A binder for this site on the DUF3783 domain-containing protein had to cover a chemically mixed surface: a helix whose aromatic and methionine side chains lay among charged ones, with loops alongside. The problem was to bury the oily groups without leaving charges stranded. All structures and outcomes here were computed rather than measured, so every statement about binding is a prediction from a modelled interface.

Target sequence: MAKVLLFQCENEREIRQILTPMKIQAVSVPKTKFHMTLKELEREDDEEGYFGGAYPEGSMIVMCDFTEKQLDRLLMDFRNRNVKIDYKMVMTATNASWDVLHVYFEAQREKMMYEMAQRDRKRF

Starting binder: MREDRLARRFQRLFSNDDSEFGESSLDELKELLEELRENASSEEIQRIIMEVVEVIRDAIWRNRDPEAYQKYYEAQQVVFSFVENWLENN

Structure prediction before any mutation:
């Protein structure tokens, strides 16, 4: 069953307005749960913790158990309604065991790699 | 020869105990990145940046406590800012 985890999204209402007609559950994840893994958050485990450092910047969503059609529709609706989200991630068997901070670090790394690859395509 | 020294300085910066990585390490990272921009070809910059990013990723992953890896998060931001600037100007 498809689910979306929401992290630091100030436009959460707009996101939920798109998800509700698709019958996709949205779960808001507070900063006090950023030590938890994506799998634990998908299960909605209730475990609070503290993090004394700086939090990663940017809004993020994690899409769990999406079909390709659901993904295509959601991304189109975000574009059509000008919904801004800095990082759009898919939960996988690999990243399901990562805590939220590691997910943010990987998302930032992937964005940088993509931007560098776009420069290399220009040369071919 | 300059590239060999620069690569060794990057390697040394991240080879110390995690507890020794701090503000002065971030300052040295910035200095090394500027030397890289001034003295290396685009191919060398890309190769060295890829290596540095992997070293930082490894440091983040070996530190399970969010507070323990905060300094490497800052290092990642420094490197990504350099990459963004480099891509805009080349």
């Amino acid at each position: 069953m498809a689910k979306v985890l929401l992290f630091q999204c100030e436009n959460e209402r707009e996101i939920r307005q798109i998800l509700t007609p698709m019958k996709i559950q949205a779960v808001s994840v507070p900063k006090t749960k950023f030590h938890m893994t994506l799998k634990e958050l998908e299960r909605e485990d209730d475990e609070e913790g503290y993090f004394g450092g700086a939090y990663p910047e940017g809004s993020m969503i994690v899409m769990c158990d999406f079909t390709e059609k659901q993904l295509d529709r959601l991304l189109m609706d975000f574009r059509n309604r000008n919904v801004k989200i800095d990082y759009k991630m898919v939960m996988t068997a690999t990243n399901a065991s990562w805590d939220v901070l590691h997910v943010y670090f990987e998302a930032q790394r992937e964005k940088m790699m993509y931007e560098m690859a776009q420069r290399d395509r220009k040369r071919f | 020869m300059r590239e060999d020294r620069l690569a060794r300085r990057f390697q040394r910066l991240f080879s110390n105990d995690d507890s020794e990585f701090g503000e002065s390490s971030l300052d040295e990272l910035k200095e090394l990145l500027e030397e890289l921009r001034e003295n290396a070809s685009s191919e060398e910059i890309q190769r060295i940046i890829m290596e540095v990013v992997e070293v930082i990723r490894d440091a983040i992953w070996r530190n399970r406590d969010p507070e323990a890896y905060q300094k490497y998060y800052e290092a990642q931001q420094v490197v990504f800012s350099f990459v963004e600037n480099w891509l805009e100007n080349n």

The binder met the target with its third and fourth helices. Each step mutated the incumbent, the best binder so far, and was compared with it.

Step 1 made R57A, E67Q and Q76E, and scored below the incumbent. Binder R57 had formed a salt bridge with target E106, Q76 had hydrogen-bonded to target Q108, and E67 had only grazed target F51. The variant had no reliable pose, so the lost bridge was only a suspect.

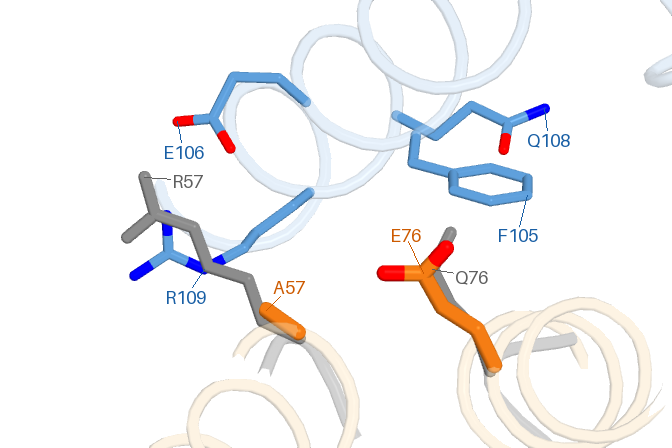
Q76E and R57A near target F105, E106, Q108 and R109, with old side chains gray, new ones orange and target residues blue. These views use one predicted model apiece and draw its polar contacts as dashes; the description keeps to bonds found in a majority of the models.

In step 2, I60A, Y73K and L87Y together were predicted to be harmless. Alanine still touched target F105. Lysine gave up the ring's packing on target P56 and F105 for a hydrogen bond to the target's Y55 backbone, while the new tyrosine bonded to target M116 and D120. Gains and losses may have cancelled.

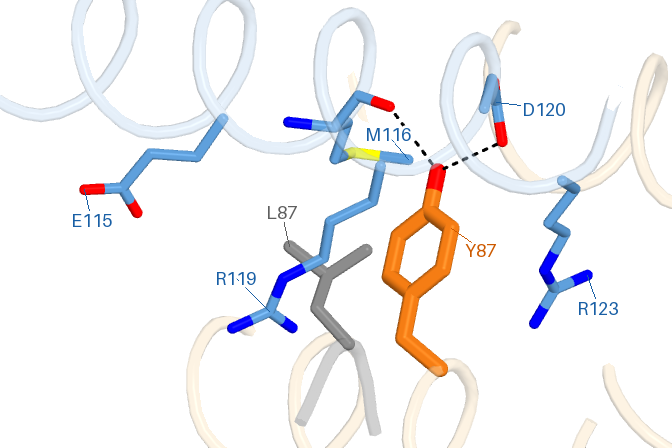
L87Y beside target M116, R119 and D120.

Step 3, M50I with W61E, scored level with the incumbent. Isoleucine kept the methionine's contact with target M113 and added M116. Glutamate abandoned the tryptophan's packing on target W98 and H102, at no evident net cost.

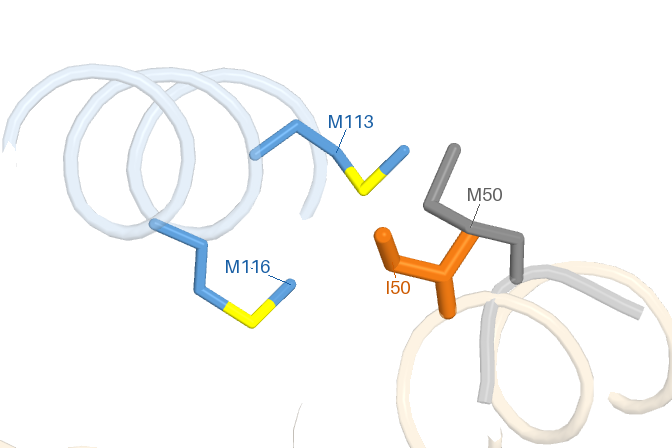
M50I beside target M113 and M116.

E54N, L87I and N90A, in step 4, left predicted binding about the same. The binder's salt bridge to target R109 became a hydrogen bond, isoleucine lay on target E115 and R119 as leucine had, and alanine settled against R119. Similar contacts had largely replaced the old ones.

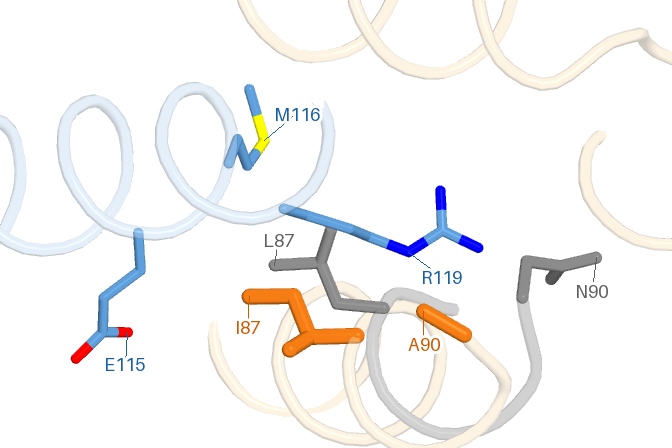
L87I and N90A near target E115, M116 and R119.

Step 5 paired P66K with Q77S, and predicted binding was weaker. Binder P66 had rested on target F51, and Q77 had hydrogen-bonded to target Q108. Serine might have been too short for that bond, but no dependable pose emerged to show it.

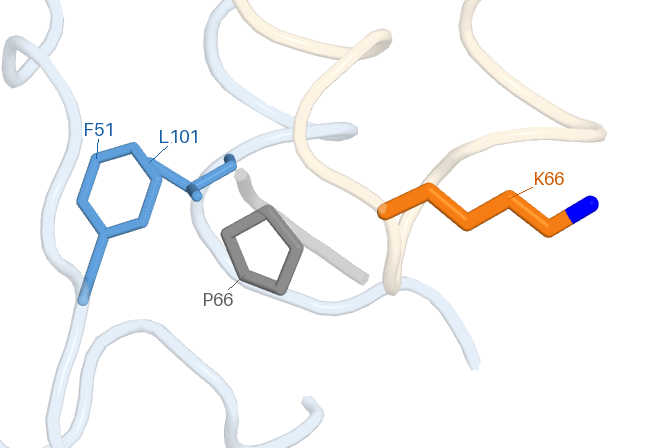
P66K, overlaid on the earlier pose, near target F51 and L101.

The step 6 mutations, Q46D, Y69D and Q76N, were jointly predicted to be harmful. Binder Q46 had hydrogen-bonded to target D120, Y69 had covered target L101, H102 and F105, and Q76 had bonded to target Q108. The pose was uncertain, though aspartate seemed ill suited both to an acidic neighbor and to a hydrophobic patch.

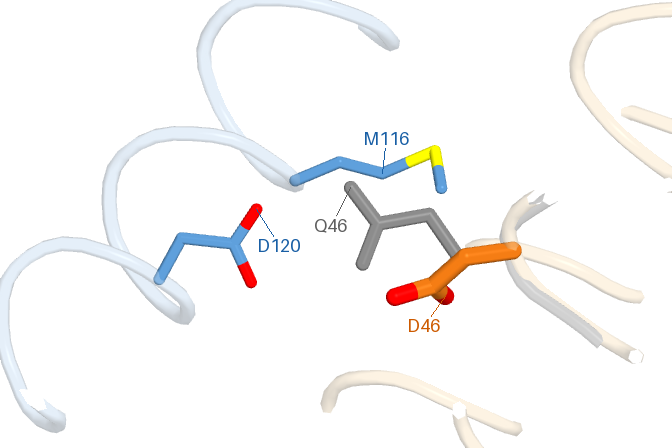
Q46D, overlaid on the earlier pose, near target M116 and D120.

Step 7 introduced D4K and I60V, scored above the incumbent and replaced it. Position 4, in the binder's first helix, had no lasting target contact before or after, and valine packed on target F105 as isoleucine had. Binder R57 and W61 gained contacts with target E106, but the mutated residues' own contacts did not explain the improvement.

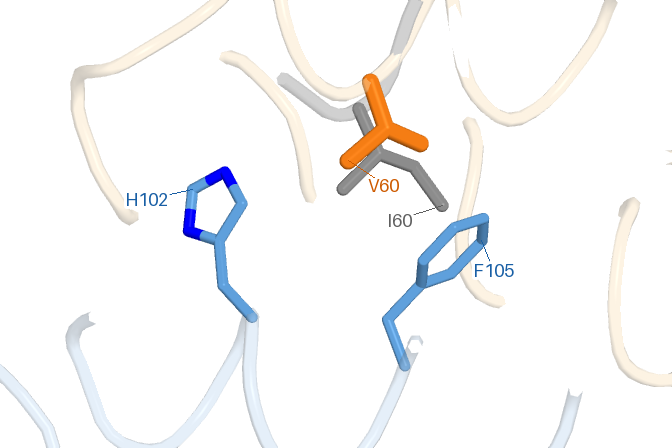
I60V beside target H102 and F105.

With E43I and L87I, step 8 made little difference to predicted binding. Position 87 kept its packing, while position 43 lost its salt bridge to target R123, which therefore looked dispensable.

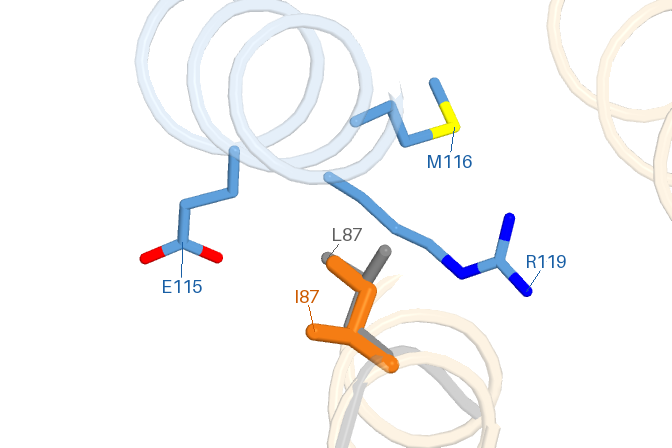
L87I beside target E115, M116 and R119.

Step 9 combined V60I and Y73E, and scored far below the incumbent. No trustworthy pose was found. Isoleucine merely restored the starting residue, so suspicion fell on the glutamate that replaced a ring lying on target P56 and F105. Since lysine had been tolerated there in step 2, negative charge may have mattered more than the missing ring.

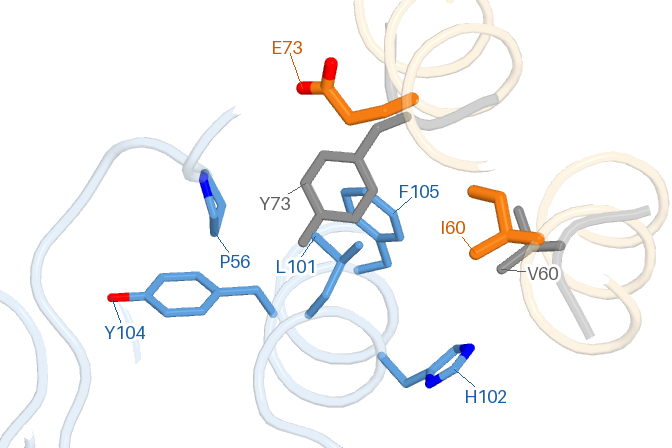
Y73E and V60I near target P56, L101, H102, Y104 and F105.

Predicted binding was weaker after E54D, R57F and Q76E in step 10. Aspartate preserved the salt bridge to target R109. Phenylalanine packed on target W98, F105 and E106 but could not pair with E106 as arginine had, and glutamate lost the glutamine's hydrogen bonds to target Q108 and the F105 backbone. As in step 1, R57 and Q76 had changed together, so their effects could not be separated.

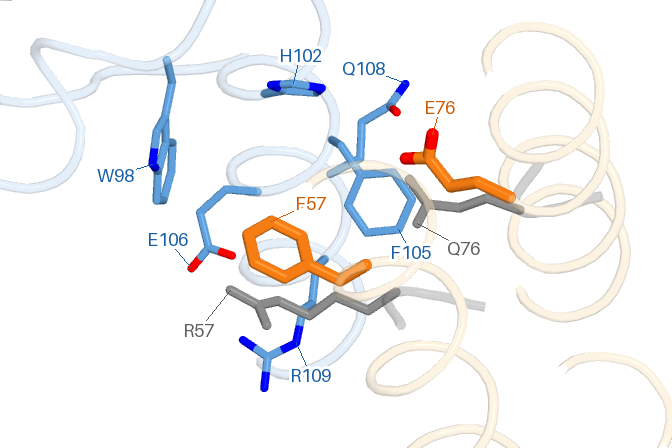
R57F and Q76E near target W98, F105, E106 and Q108.

Step 11 tried R64Y and L87F, a pair predicted to be harmful. Tyrosine packed on target H102, which arginine had only brushed, and phenylalanine exchanged target E115 for M116 while keeping R119. Binder W61 lost its packing on H102, and R57 its packing on target F105 and E106, so the tyrosine may have disturbed its neighbors.

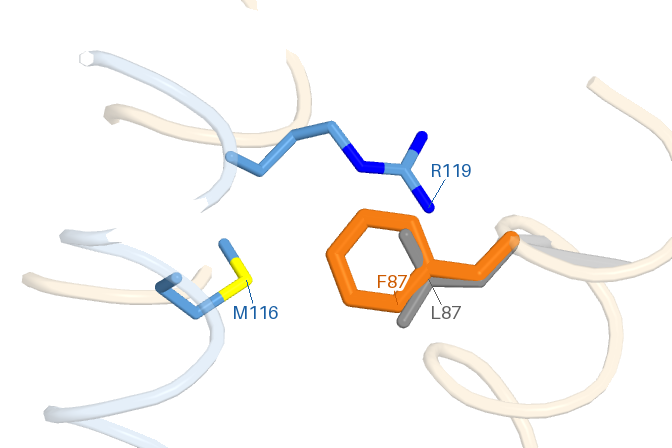
L87F near target M116 and R119, with the old binder overlaid on the new pose.

F80L, V83A and N90R scored below the incumbent in step 12. Leucine retained the phenylalanine's contacts with target Q108 and M112, and arginine, like asparagine, hardly reached target R119. Alanine kept target M112 but lost M116, making thinner cover over the methionines a plausible cause.

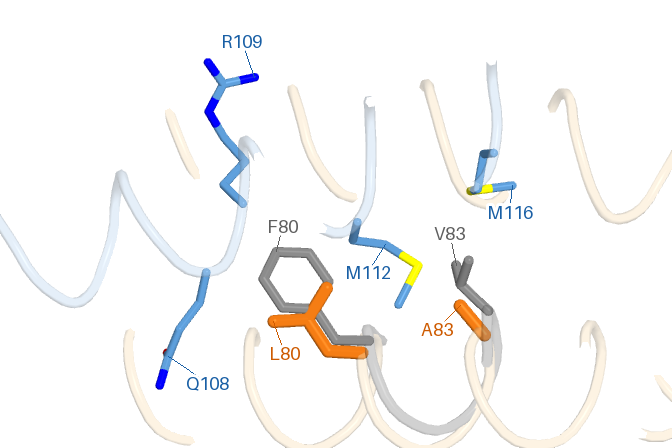
F80L and V83A near target Q108, M112 and M116.

Step 13, I49V with W61E, was predicted to be harmless. Valine still reached target M116, whereas glutamate lost the tryptophan's contacts with target W98, H102 and E106. Together with step 3, this suggested that the large ring contributed little.

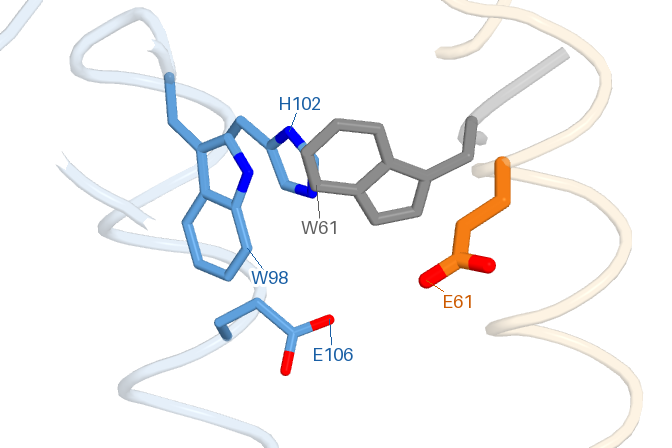
W61E near target W98, H102 and E106.

In step 14, V83L and W86F gave weaker predicted binding. Leucine touched target M112 and M116 as valine had, but phenylalanine lost the tryptophan's hold on target R119, and binder I49 came away from M116. Either crowding at 83 or shorter reach at 86 could have been responsible.

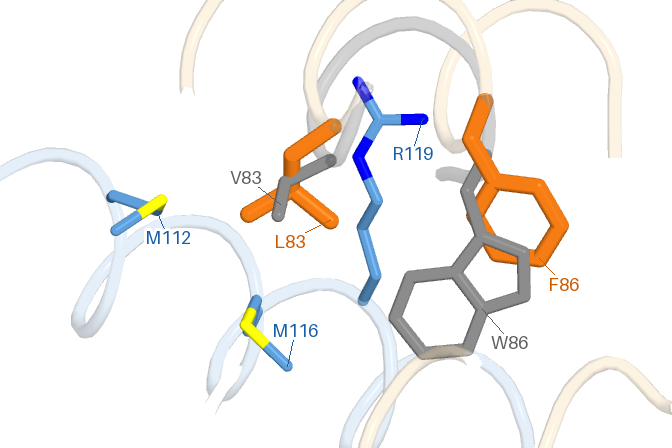
V83L and W86F near target M112, M116 and R119.

Step 15 brought M50I and L87V, which were predicted to be helpful and were carried forward. Isoleucine stayed on target M113, and valine kept target R119 while releasing E115. Elsewhere, binder P66 reached target L101 and Q76 reached target M112. The compact side chains perhaps let the helices settle differently, though neither mutation was tested alone.

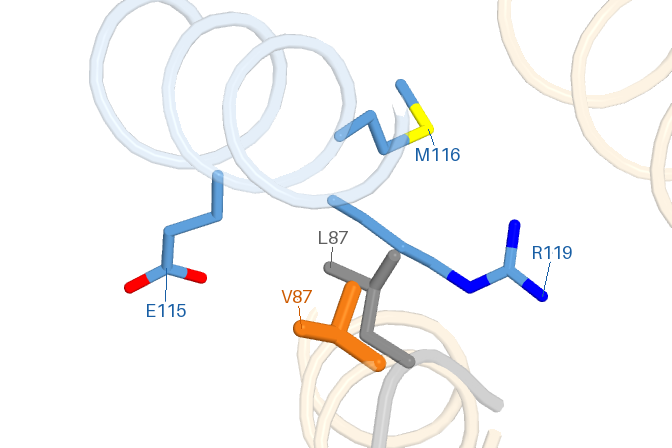
L87V beside target E115, M116 and R119.

Q76F and N90S made predicted binding stronger in step 16, giving a new incumbent. Glutamine's hydrogen bonds gave way to a ring packed across target F105, Q108, R109 and M112, while serine hydrogen-bonded to the previously grazed target R119. The ring probably suited this patch because glutamine and arginine offer nonpolar stems as well as polar tips.

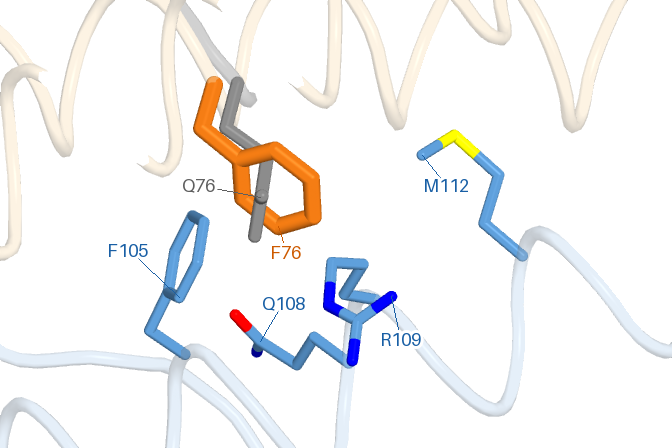
Q76F among target F105, Q108, R109 and M112.

Step 17 made V60L, Y73F and F80L, and the variant scored above the incumbent and succeeded it. Binder L60 kept target F105 and added a backbone hydrogen bond to H102. F73 lost the tyrosine's bond to target Q108 but extended its packing from P56 and F105 to L101 and Y104, plausibly a better fit to that hydrophobic patch. L80 preserved the contacts with target Q108 and M112, and its presence here hinted that it had not caused the decline in step 12.

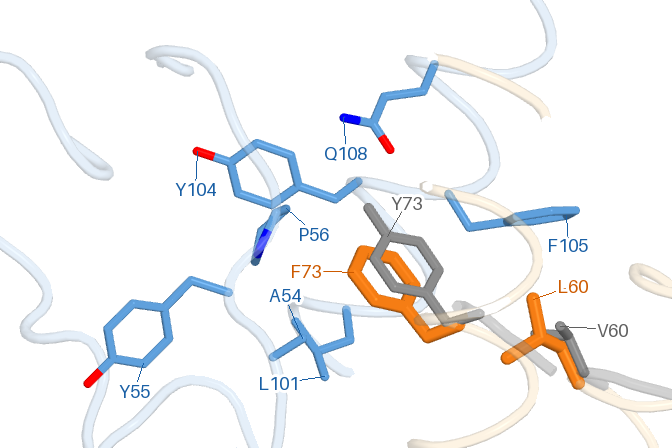
Y73F and V60L near target P56, L101, Y104 and F105.

L60V with S90A, in step 18, was predicted to be harmful. Valine still touched target F105 but lost the backbone bond to H102, and binder F73 slipped off target L101. Alanine packed on target R119 in place of the serine's hydrogen bonds to R119 and R123. Either set of losses could have accounted for the drop.

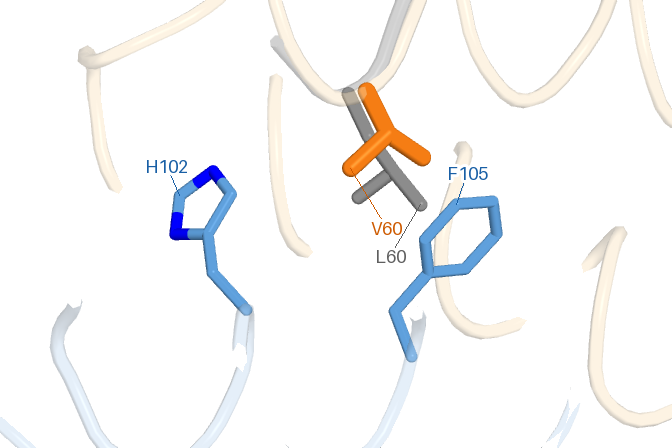
L60V beside target H102 and F105.

Step 19, S42D with Q70V, scored about even with the incumbent, which stayed. Aspartate turned a hydrogen bond to target R119 into salt bridges with R119 and R123. Valine packed on target F51, giving up the glutamine's contact with G53 and its bond to the A54 backbone. The new charge pairing brought no net gain in this combination.

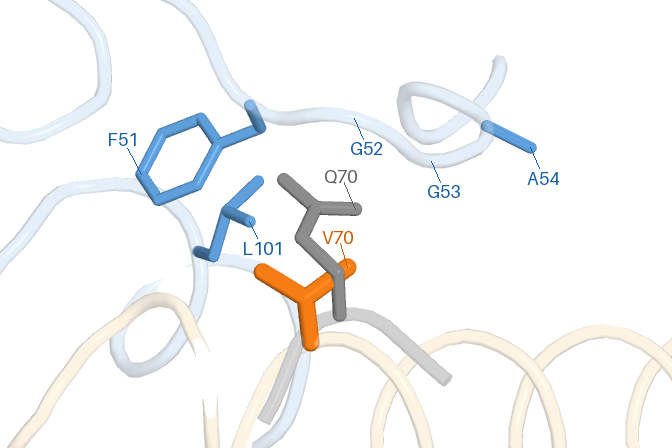
Q70V beside target F51, G53 and A54.

The best design was therefore that of step 17, carrying D4K, M50I, I60L, Y73F, Q76F, F80L, L87V and N90S. It scored far above the starting binder, with a confidently modelled interface.

Final binder: MREKRLARRFQRLFSNDDSEFGESSLDELKELLEELRENASSEEIQRIIIEVVEVIRDALWRNRDPEAYQKYFEAFQVVLSFVENWVENS

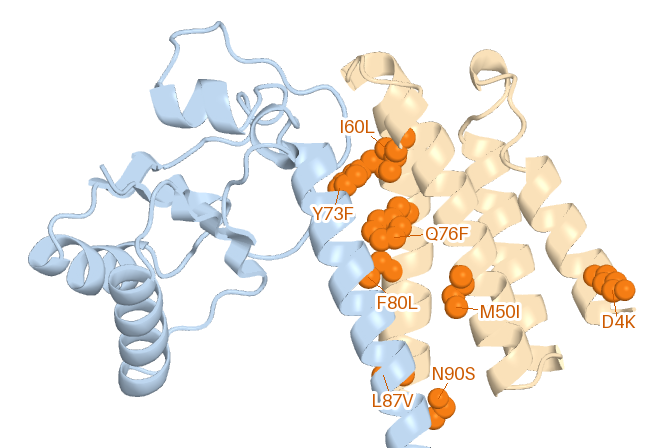
The final complex, with the target pale blue, the binder pale orange and side chains that differ from the start as orange spheres.

For this target, the predictions favored a continuous hydrophobic face, although most evidence came from grouped mutations. Around target F105, that meant phenylalanines at binder positions 73 and 76, leucine at 60 and the retained Y69. Over target M112, M113 and M116, it meant medium aliphatic side chains at binder 49, 50, 53, 80 and 83, with W86 and V87 lying on target R119.

At the margins, the predictions favored keeping binder R57 opposite target E106, Q46 opposite D120 and Q77 opposite Q108, with a serine at 90 to hydrogen-bond to R119. Binder E43, E54 and W61 appeared replaceable. The changes to avoid, judging by the variants that scored lower, were acidic residues at binder 46, 69, 76 and especially 73, removal of R57, and either shrinking or enlarging V83.